# A nanobody against a LytTR domain from Leuconostoc lactis

The surface this nanobody covers is a patch of β-strands and adjoining loops on the LytTR family DNA-binding domain-containing protein of Leuconostoc lactis. It offers tyrosine rings and aliphatic side chains for packing, interspersed with asparagines and backbone groups that can form hydrogen bonds.

Target sequence: MTLPSSHQREIVDVNDMIYIASNVMASHRATIYCEQRQIDLRATMKTLADLSDKLIQIHAAYVINRDKICYLDWHNHTVILDTCVALPYSKRHFKQLQTLLKSSIDKM

Starting nanobody: DVQLVESGGGLVQPGGSLRLSCAASESGNGFSVMAWYRQGPGEQRELVAVIRVQVPPQYADSVKGRFTISRDNAKNMVYLLMSNLRPEDTAVYYCNRLEDGPWGQGTQVTVSS

Modelled complex:
Amino acid sequence: MTLPSSHQREIVDVNDMIYIASNVMASHRATIYCEQRQIDLRATMKTLADLSDKLIQIHAAYVINRDKICYLDWHNHTVILDTCVALPYSKRHFKQLQTLLKSSIDKM
Amino acid sequence: DVQLVESGGGLVQPGGSLRLSCAASESGNGFSVMAWYRQGPGEQRELVAVIRVQVPPQYADSVKGRFTISRDNAKNMVYLLMSNLRPEDTAVYYCNRLEDGPWGQGTQVTVSS
Repeated sequence: MTLPSSHQREIVDVNDMIYIASNVMASHRATIYCEQRQIDLRATMKTLADLSDKLIQIHAAYVINRDKICYLDWHNHTVILDTCVALPYSKRHFKQLQTLLKSSIDKM
Repeated sequence: DVQLVESGGGLVQPGGSLRLSCAASESGNGFSVMAWYRQGPGEQRELVAVIRVQVPPQYADSVKGRFTISRDNAKNMVYLLMSNLRPEDTAVYYCNRLEDGPWGQGTQVTVSS
């Protein structure tokens, strides 16, 4: 998919996306963290989550690729990604995440 | 549930230094993000510093060059080193994970002659 960036359009495969973080010091700025690069752009977390059903907002400041989830650490209210990055999730998103992982476990 | 406890505040003279601490009640995974906020008398709470994975820490313009946020993942601690303190830094300081979680009681910093 093609994303606008600070300087030019970027072509990004959603499968390469790991997570997206908002810039909390700059409104409507975000960074997409991919397997081998990062992309800075002007966007909201909601707009970015809507680009693909693989992208799930877990916190006001974070969107993740659902295919990169390793497990939930519900004691620390964090999502652990396959890269070992730990990101906070909000209570608002906890039920959705719990259901998602329970469904994946059931298919195994 | 995760609880965050702030400590290290106190009374200090202008130009002095303090180190604030933020402790998590549960551990097992390092925190990917932590932030310090402050609320001065009659003011709204403001974001002061943020530490995140994969990027350098960020600071509000009012504290750049004087405050340093850091973490010790082994101890599940986040710190705010405040140097060259000014009277306008007087506030209650809070830590939080950039989220809609509950606020702690904070730690009072008072900069006065």

All structures and binding changes described here are computed predictions, not experimental observations. Each design adds substitutions to the running best, initially the starting nanobody. Substitutions are always in the binder, and numbering is sequential along each chain, without an antibody scheme.

## CDR1 and its neighbouring loops

The first design combines p.Ser27Leu, p.Gly30Tyr and p.Glu99Ser. In CDR1, Ser27 grazes target Asn76 and Gly30 has no steady partner; neither does Glu99 in CDR3. Next to the running best, the variant is predicted to bind far worse. It cannot be placed reliably on the target, and the sparse original contacts do not explain the loss.

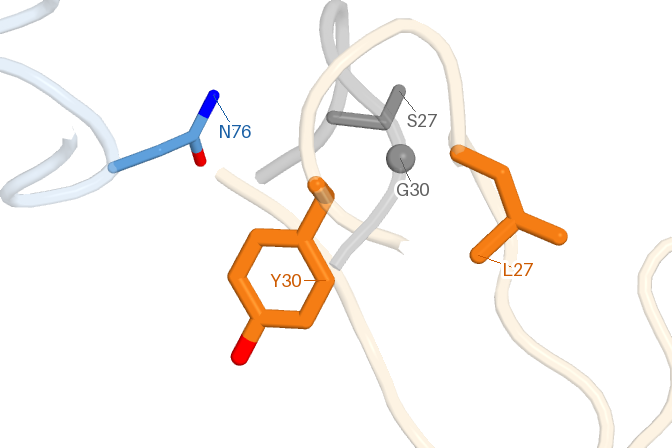
The substitutions p.Gly30Tyr and p.Ser27Leu with target Asn76, showing old side chains in gray, new ones in orange and target residues in blue. Dashes in these pictures mark polar contacts in a single prediction; a bond that most other predictions lack is treated as absent in the text.

The next design pairs p.Gly28Asn with p.Gln54Ala. Binder Gly28 brushes target Asn76, while Gln54 in CDR2 hydrogen-bonds to target Tyr19 and rests against both that ring and target Tyr33. Predicted status of the pair: affinity greatly diminished versus the running best. No dependable binding mode emerges. Alanine lacks glutamine's reach and amide, a plausible cost, although the two effects are not separated.

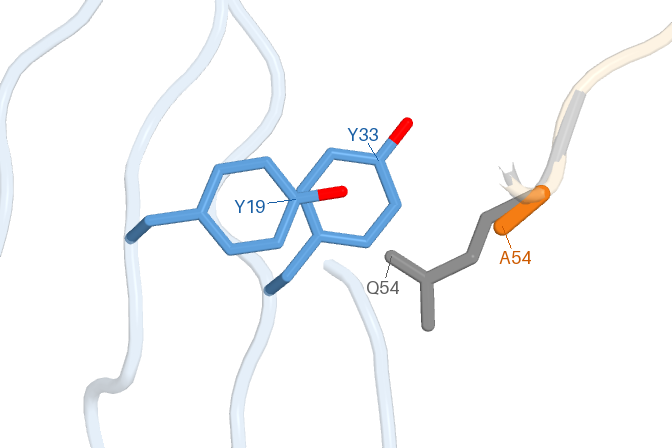
The p.Gln54Ala variant laid onto the earlier design's pose, with target Tyr19 and Tyr33.

With p.Ser27Asp and p.Arg97Ser, the marginal Ser27 changes alongside a CDR3 arginine. Binder Arg97 hydrogen-bonds through its main chain to target His59 and also bonds to the backbone of target Asn76 and His77. These substitutions probably impair binding, according to the prediction. The new geometry is uncertain, but serine may be too short to reach the same backbone groups.

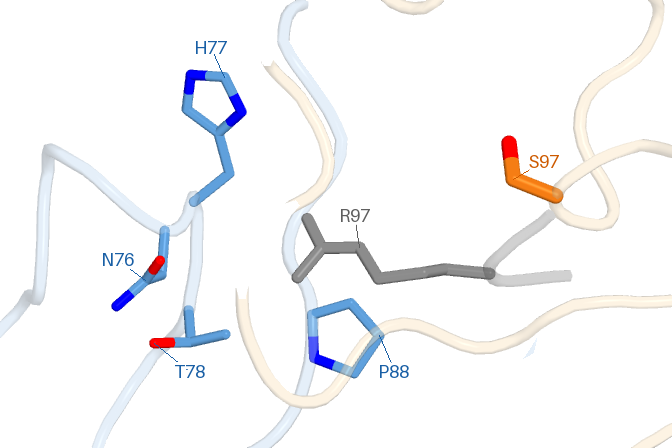
The site of p.Arg97Ser with target Asn76, His77, Thr78 and Pro88.

Three CDR1 substitutions come together in p.Ser27Arg, p.Gly28Ser and p.Ser32Ala. Binder Ser27 and Gly28 only skim target Asn76, whereas Ser32 lies against target Ala86 and hydrogen-bonds to its backbone. Beside the running best, this variant is expected to bind far more weakly. Its placement is unresolved; removing the Ser32 hydroxyl or restricting the flexible glycine position could contribute.

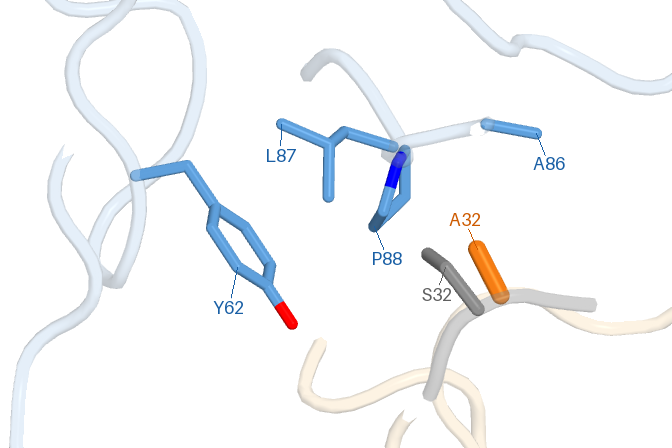
The site of p.Ser32Ala with target Tyr62, Ala86, Leu87 and Pro88.

## CDR2 and the target loop around Val24

Two CDR2 glutamines change in p.Gln54Glu and p.Gln58Val. Gln54 engages target Tyr19 and Tyr33, and Gln58 hydrogen-bonds to target Asn23 while leaning on target Met25. The computed status is a large loss of affinity against the running best. No reliable contacts can be assigned. Neither carboxylate nor valine side chains donate hydrogen bonds as an amide does, which may matter at either site.

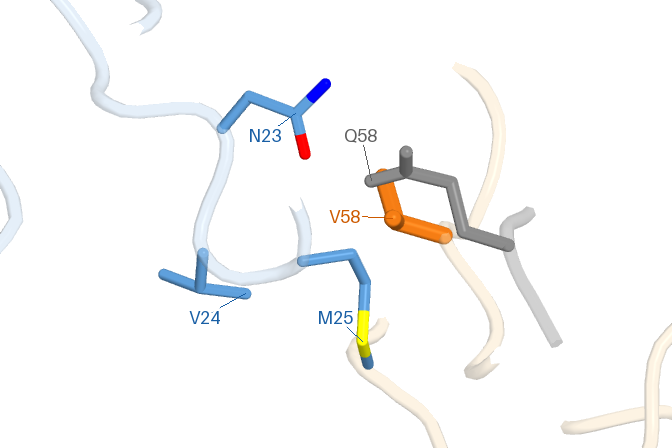
The site of p.Gln58Val with target Asn23, Val24 and Met25.

The design carrying p.Asn29Asp and p.Val50Phe alters two packing contacts, binder Asn29 against target Ile80 and binder Val50 against target Val24. The pair is predicted to impair binding severely. The complex is poorly defined, so the reasons are conjectural: a charge beside isoleucine may be unwelcome, and a phenyl ring may crowd the target loop.

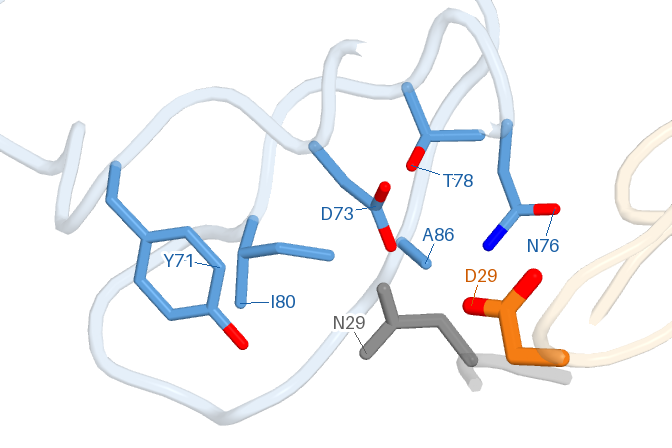
The site of p.Asn29Asp with target Tyr71, Asp73, Asn76, Thr78, Ile80 and Ala86.

Next come p.Arg52Met in CDR2 and p.Leu98Tyr in CDR3. Arg52 hydrogen-bonds to the backbone of target Ser22 and lies against target Tyr62, while Leu98 touches target Val24. Next to the running best, still the starting nanobody, this variant is predicted to bind far better, and both substitutions are carried forward.

Binder Met52 keeps the contact with target Tyr62 without the hydrogen bond, and binder Tyr98 reaches target Ala60 as well as Val24. The nanobody also shifts. Its Phe31 gains target Asn76 and Thr78 and its Val33 gains target His59, while its Val2 leaves target Asn76 and its Ser32 releases target Ala86. Methionine may cover the aromatic ring without the cost of burying a charge, and tyrosine may fill more space between the target loops. Neither substitution can be credited alone.

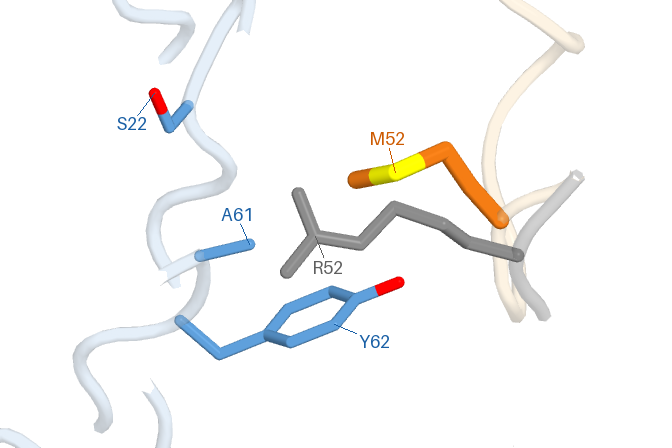
The site of p.Arg52Met with target Ser22, Ala61 and Tyr62, the old binder laid onto the new pose.

## The CDR1 edge of the interface

The substitutions p.Asn29Ile and p.Gly30Arg affect two CDR1 residues that have no steady target partner in the shifted arrangement. Predicted status of the pair: affinity improved over the running best, so both are kept. Neither Ile29 nor Arg30 makes a lasting contact with the target, and the interface therefore does not explain the gain. An effect on loop shape is one possibility.

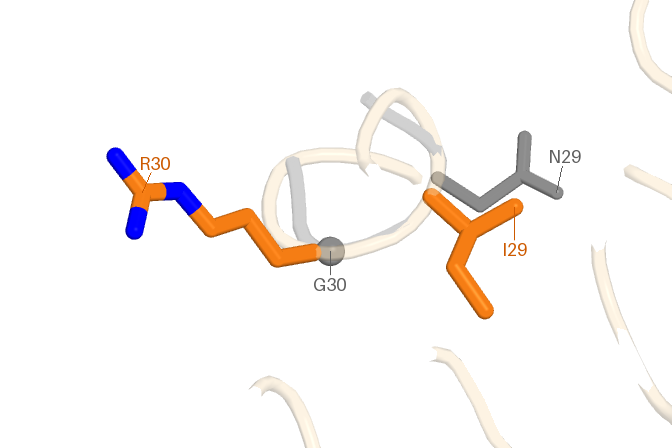
The sites of p.Asn29Ile and p.Gly30Arg, with no target residue near enough to be drawn.

In the design with p.Phe31Ile and p.Tyr59Ala, two aromatic rings are replaced. Binder Phe31 spans target Asn76, Thr78 and Ala86, while Tyr59 in CDR2 just reaches target Met25. By the prediction, these substitutions probably impair binding. Ile31 retains target Asn76 and Thr78 but loses Ala86, and Ala59 remains marginal. The broad phenyl ring seems to cover this patch better than a branched chain, although position 59 may share the cost.

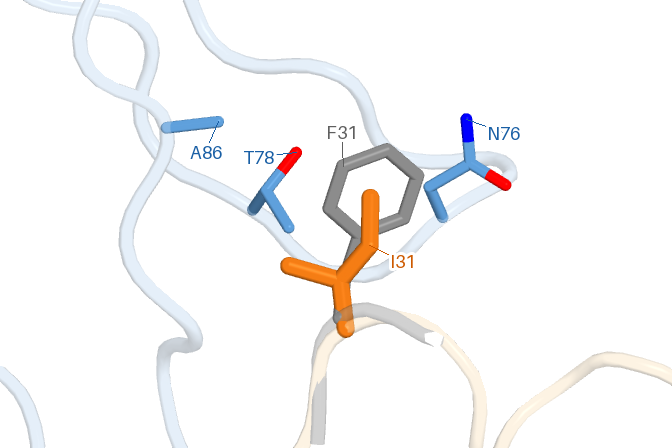
The site of p.Phe31Ile with target Asn76, Thr78 and Ala86.

## CDR2 and CDR3 around target Ala60 and Tyr62

The next design makes p.Val53Asn and p.Gln58Asn. Binder Val53 sits against target Pro88 and hydrogen-bonds through its main chain to target Tyr62. Binder Gln58 now bonds to the backbone of target Ser22 and Val24 and lies along Asn23. Compared with the running best, the variant is modelled as binding far worse.

Asn53 preserves the valine's contacts and adds a hydrogen bond to the backbone of target Ala86, just as binder Gln54 loses its own. Asn58 trades the backbone bonds for a bond to target Asn23 and packing against target Met25. Binder Val33 and Val55 lose target Tyr62 and Ala21, respectively. An amide shorter by one methylene may fail to reach the loop backbone, and the new bond at position 53 appears merely to replace a neighbour's.

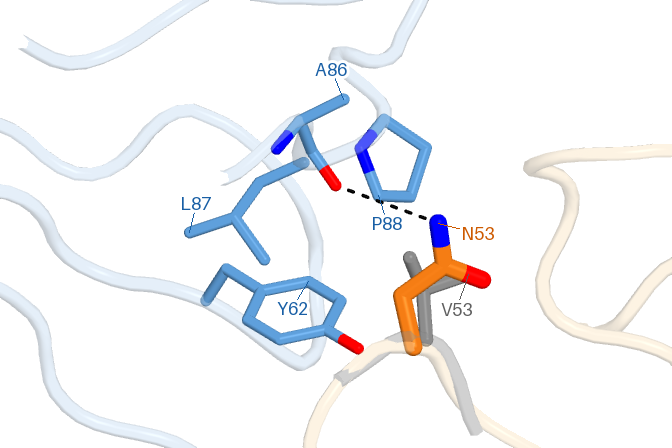
The site of p.Val53Asn with target Tyr62, Ala86, Leu87 and Pro88.

Two binder tyrosines change in p.Tyr59Lys and p.Tyr98Asn. The first grazes target Met25, and the second rests on target Val24. Their computed status is affinity sharply diminished versus the running best. Lys59 stays peripheral, while Asn98 meets target His59 instead of Val24. Binder Met52 gains target Ala61, and binder Gln58 and Asp100 gain bonds to the backbone of target Met25 and Lys91. However, binder Val50, Gln54 and Val55 lose target Met25, Ala86 and Ala21, respectively. The added polar contacts apparently do not repay the lost nonpolar packing.

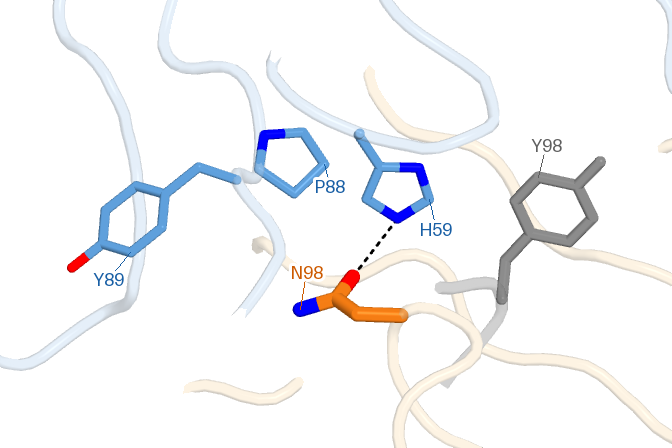
The site of p.Tyr98Asn with target His59, Pro88 and Tyr89, the old binder laid onto the new pose.

Another design joins p.Gln54Gly and p.Glu99Leu. In the running best, Gln54 lies against target Val85 and Leu87 and bonds to the backbone of Ala86 between them. Binder Glu99 touches target His59 and Ala60, bonding to the latter's backbone. The pair is expected to weaken binding greatly. No trustworthy arrangement is found, but each substitution removes a polar side chain able to engage the target's main chain, a likely penalty.

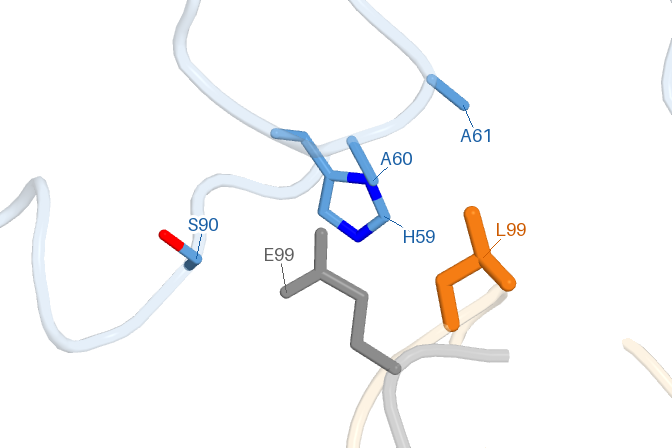
The site of p.Glu99Leu with target His59, Ala60, Ala61 and Ser90.

## CDR2 along the target strands

The combination of p.Val55Trp, p.Tyr59Trp and p.Tyr98Asp involves binder Val55, which nestles among target Tyr19, Ala21 and Tyr33. Binder Tyr59 skims target Met25, and binder Tyr98 covers target Val24. Next to the running best, this variant is predicted to bind far worse. Its contacts cannot be established. Tryptophan may overfill the valine's site, and aspartate would bring charge to a nonpolar contact.

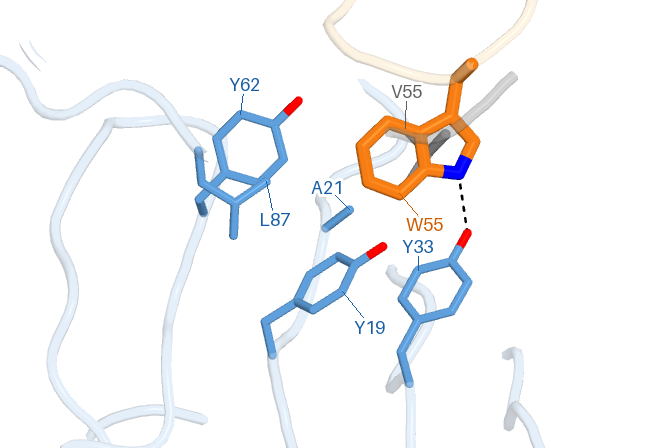
The site of p.Val55Trp with target Tyr19, Ala21, Tyr33, Tyr62 and Leu87.

The following design carries p.Gln58Asp, p.Tyr59Asn and p.Glu99Leu. Binder Gln58 holds the backbone of target Ser22 and Val24, binder Glu99 holds that of target Ala60, and binder Tyr59 brushes target Met25. Predicted status of the trio: affinity far below that of the running best. The binding mode is uncertain, though losing backbone hydrogen bonds on two target loops would account for the result.

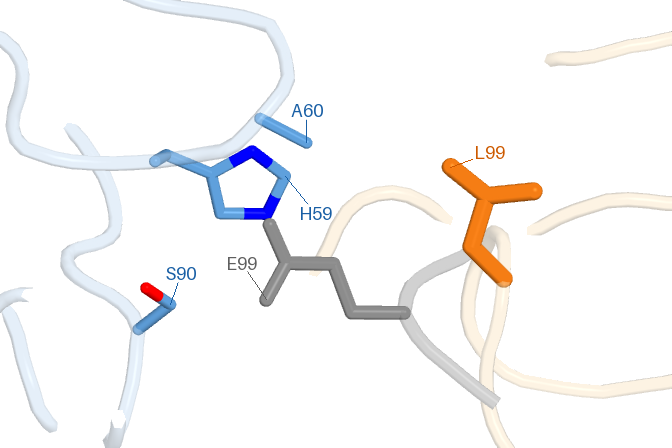
The p.Glu99Leu variant laid onto the earlier design's pose, with target His59, Ala60 and Ser90.

With p.Val53Tyr, p.Val55Trp and p.Glu99Ala, the residues replaced are Val53 at target Tyr62 and Pro88, Val55 at target Tyr19, Ala21 and Tyr33, and Glu99 at target His59 and Ala60. As computed, these substitutions probably impair binding severely. The nanobody has no well-defined placement. Two large rings may crowd CDR2 away from the strands, while alanine gives up the glutamate's polar reach.

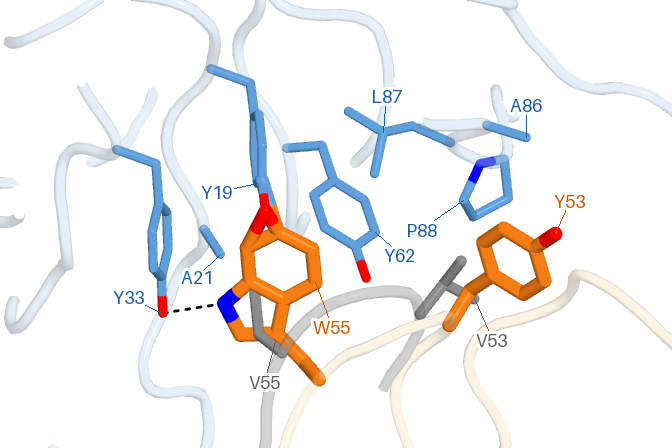
The sites of p.Val55Trp and p.Val53Tyr with target residues including Tyr19, Ala21, Tyr33, Tyr62 and Pro88.

A further design combines p.Gly28Asn, p.Val55Ala and p.Pro57Ser. Binder Gly28 and Pro57 have no steady partners, while Val55 meets target Tyr19, Ala21 and Tyr33. Against the running best, the variant is predicted to bind better, and all three substitutions are kept.

Asn28 hydrogen-bonds to target Asn76, Ala55 only grazes target Ala21 and Tyr33, and Ser57 makes no stable contact. Binder Gln54 gives up its bond to target Ala86, and now lies against target Tyr19 and bonds to it through its main chain. The smaller residue at 55 may let its neighbour approach that ring. The new CDR1 bond may also help, but p.Gly28Asn earlier accompanied p.Gln54Ala in a large predicted loss, so it does not guarantee a gain.

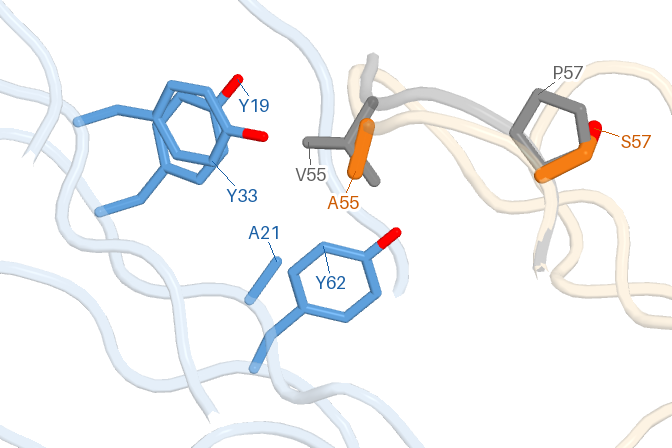
The sites of p.Val55Ala and p.Pro57Ser with target Tyr19, Ala21, Tyr33 and Tyr62.

## The interface as a whole

This last design is the best overall and is predicted to bind far better than the starting nanobody. It carries p.Gly28Asn, p.Asn29Ile, p.Gly30Arg, p.Arg52Met, p.Val55Ala, p.Pro57Ser and p.Leu98Tyr.

Final sequence: DVQLVESGGGLVQPGGSLRLSCAASESNIRFSVMAWYRQGPGEQRELVAVIMVQAPSQYADSVKGRFTISRDNAKNMVYLLMSNLRPEDTAVYYCNRYEDGPWGQGTQVTVSS

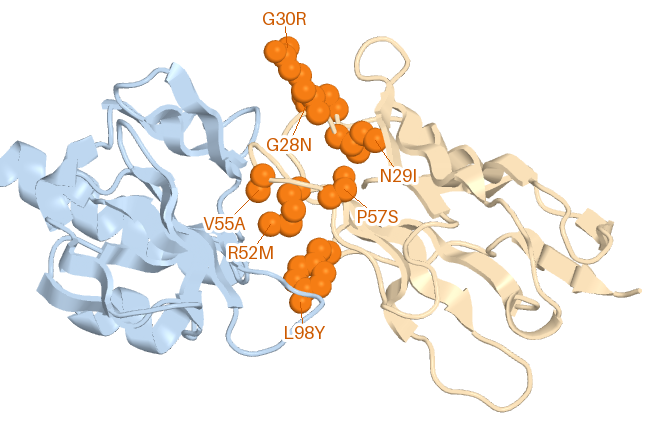
The whole final complex, with the target in pale blue, the binder in pale orange and side chains that differ from the start as orange spheres.

The predictions favor a binder with nonpolar and aromatic side chains across the middle of the site. Its Met52 and Val33 meet target Tyr62, its Val53 meets target Pro88, and its Leu47, Val50 and Tyr98 together cover target Val24 and Met25. Its Phe31 spreads across target Asn76, Thr78 and Ala86.

Around this packing, they favor polar residues of suitable length: Gln58 and Glu99 for the backbone of the target loops, Gln54 beside target Tyr19, and Asn28 for target Asn76. A small side chain suits binder position 55, while Ile29 and Arg30 are favored as a pair for reasons the contacts do not reveal.

They disfavor large rings at binder positions 50, 53 and 55, short polar or acidic residues at 98, and the tested replacements of Gln54, Gln58 and Glu99. Because every substitution is tested in company, these preferences are inferences, firmest where several different replacements point the same way.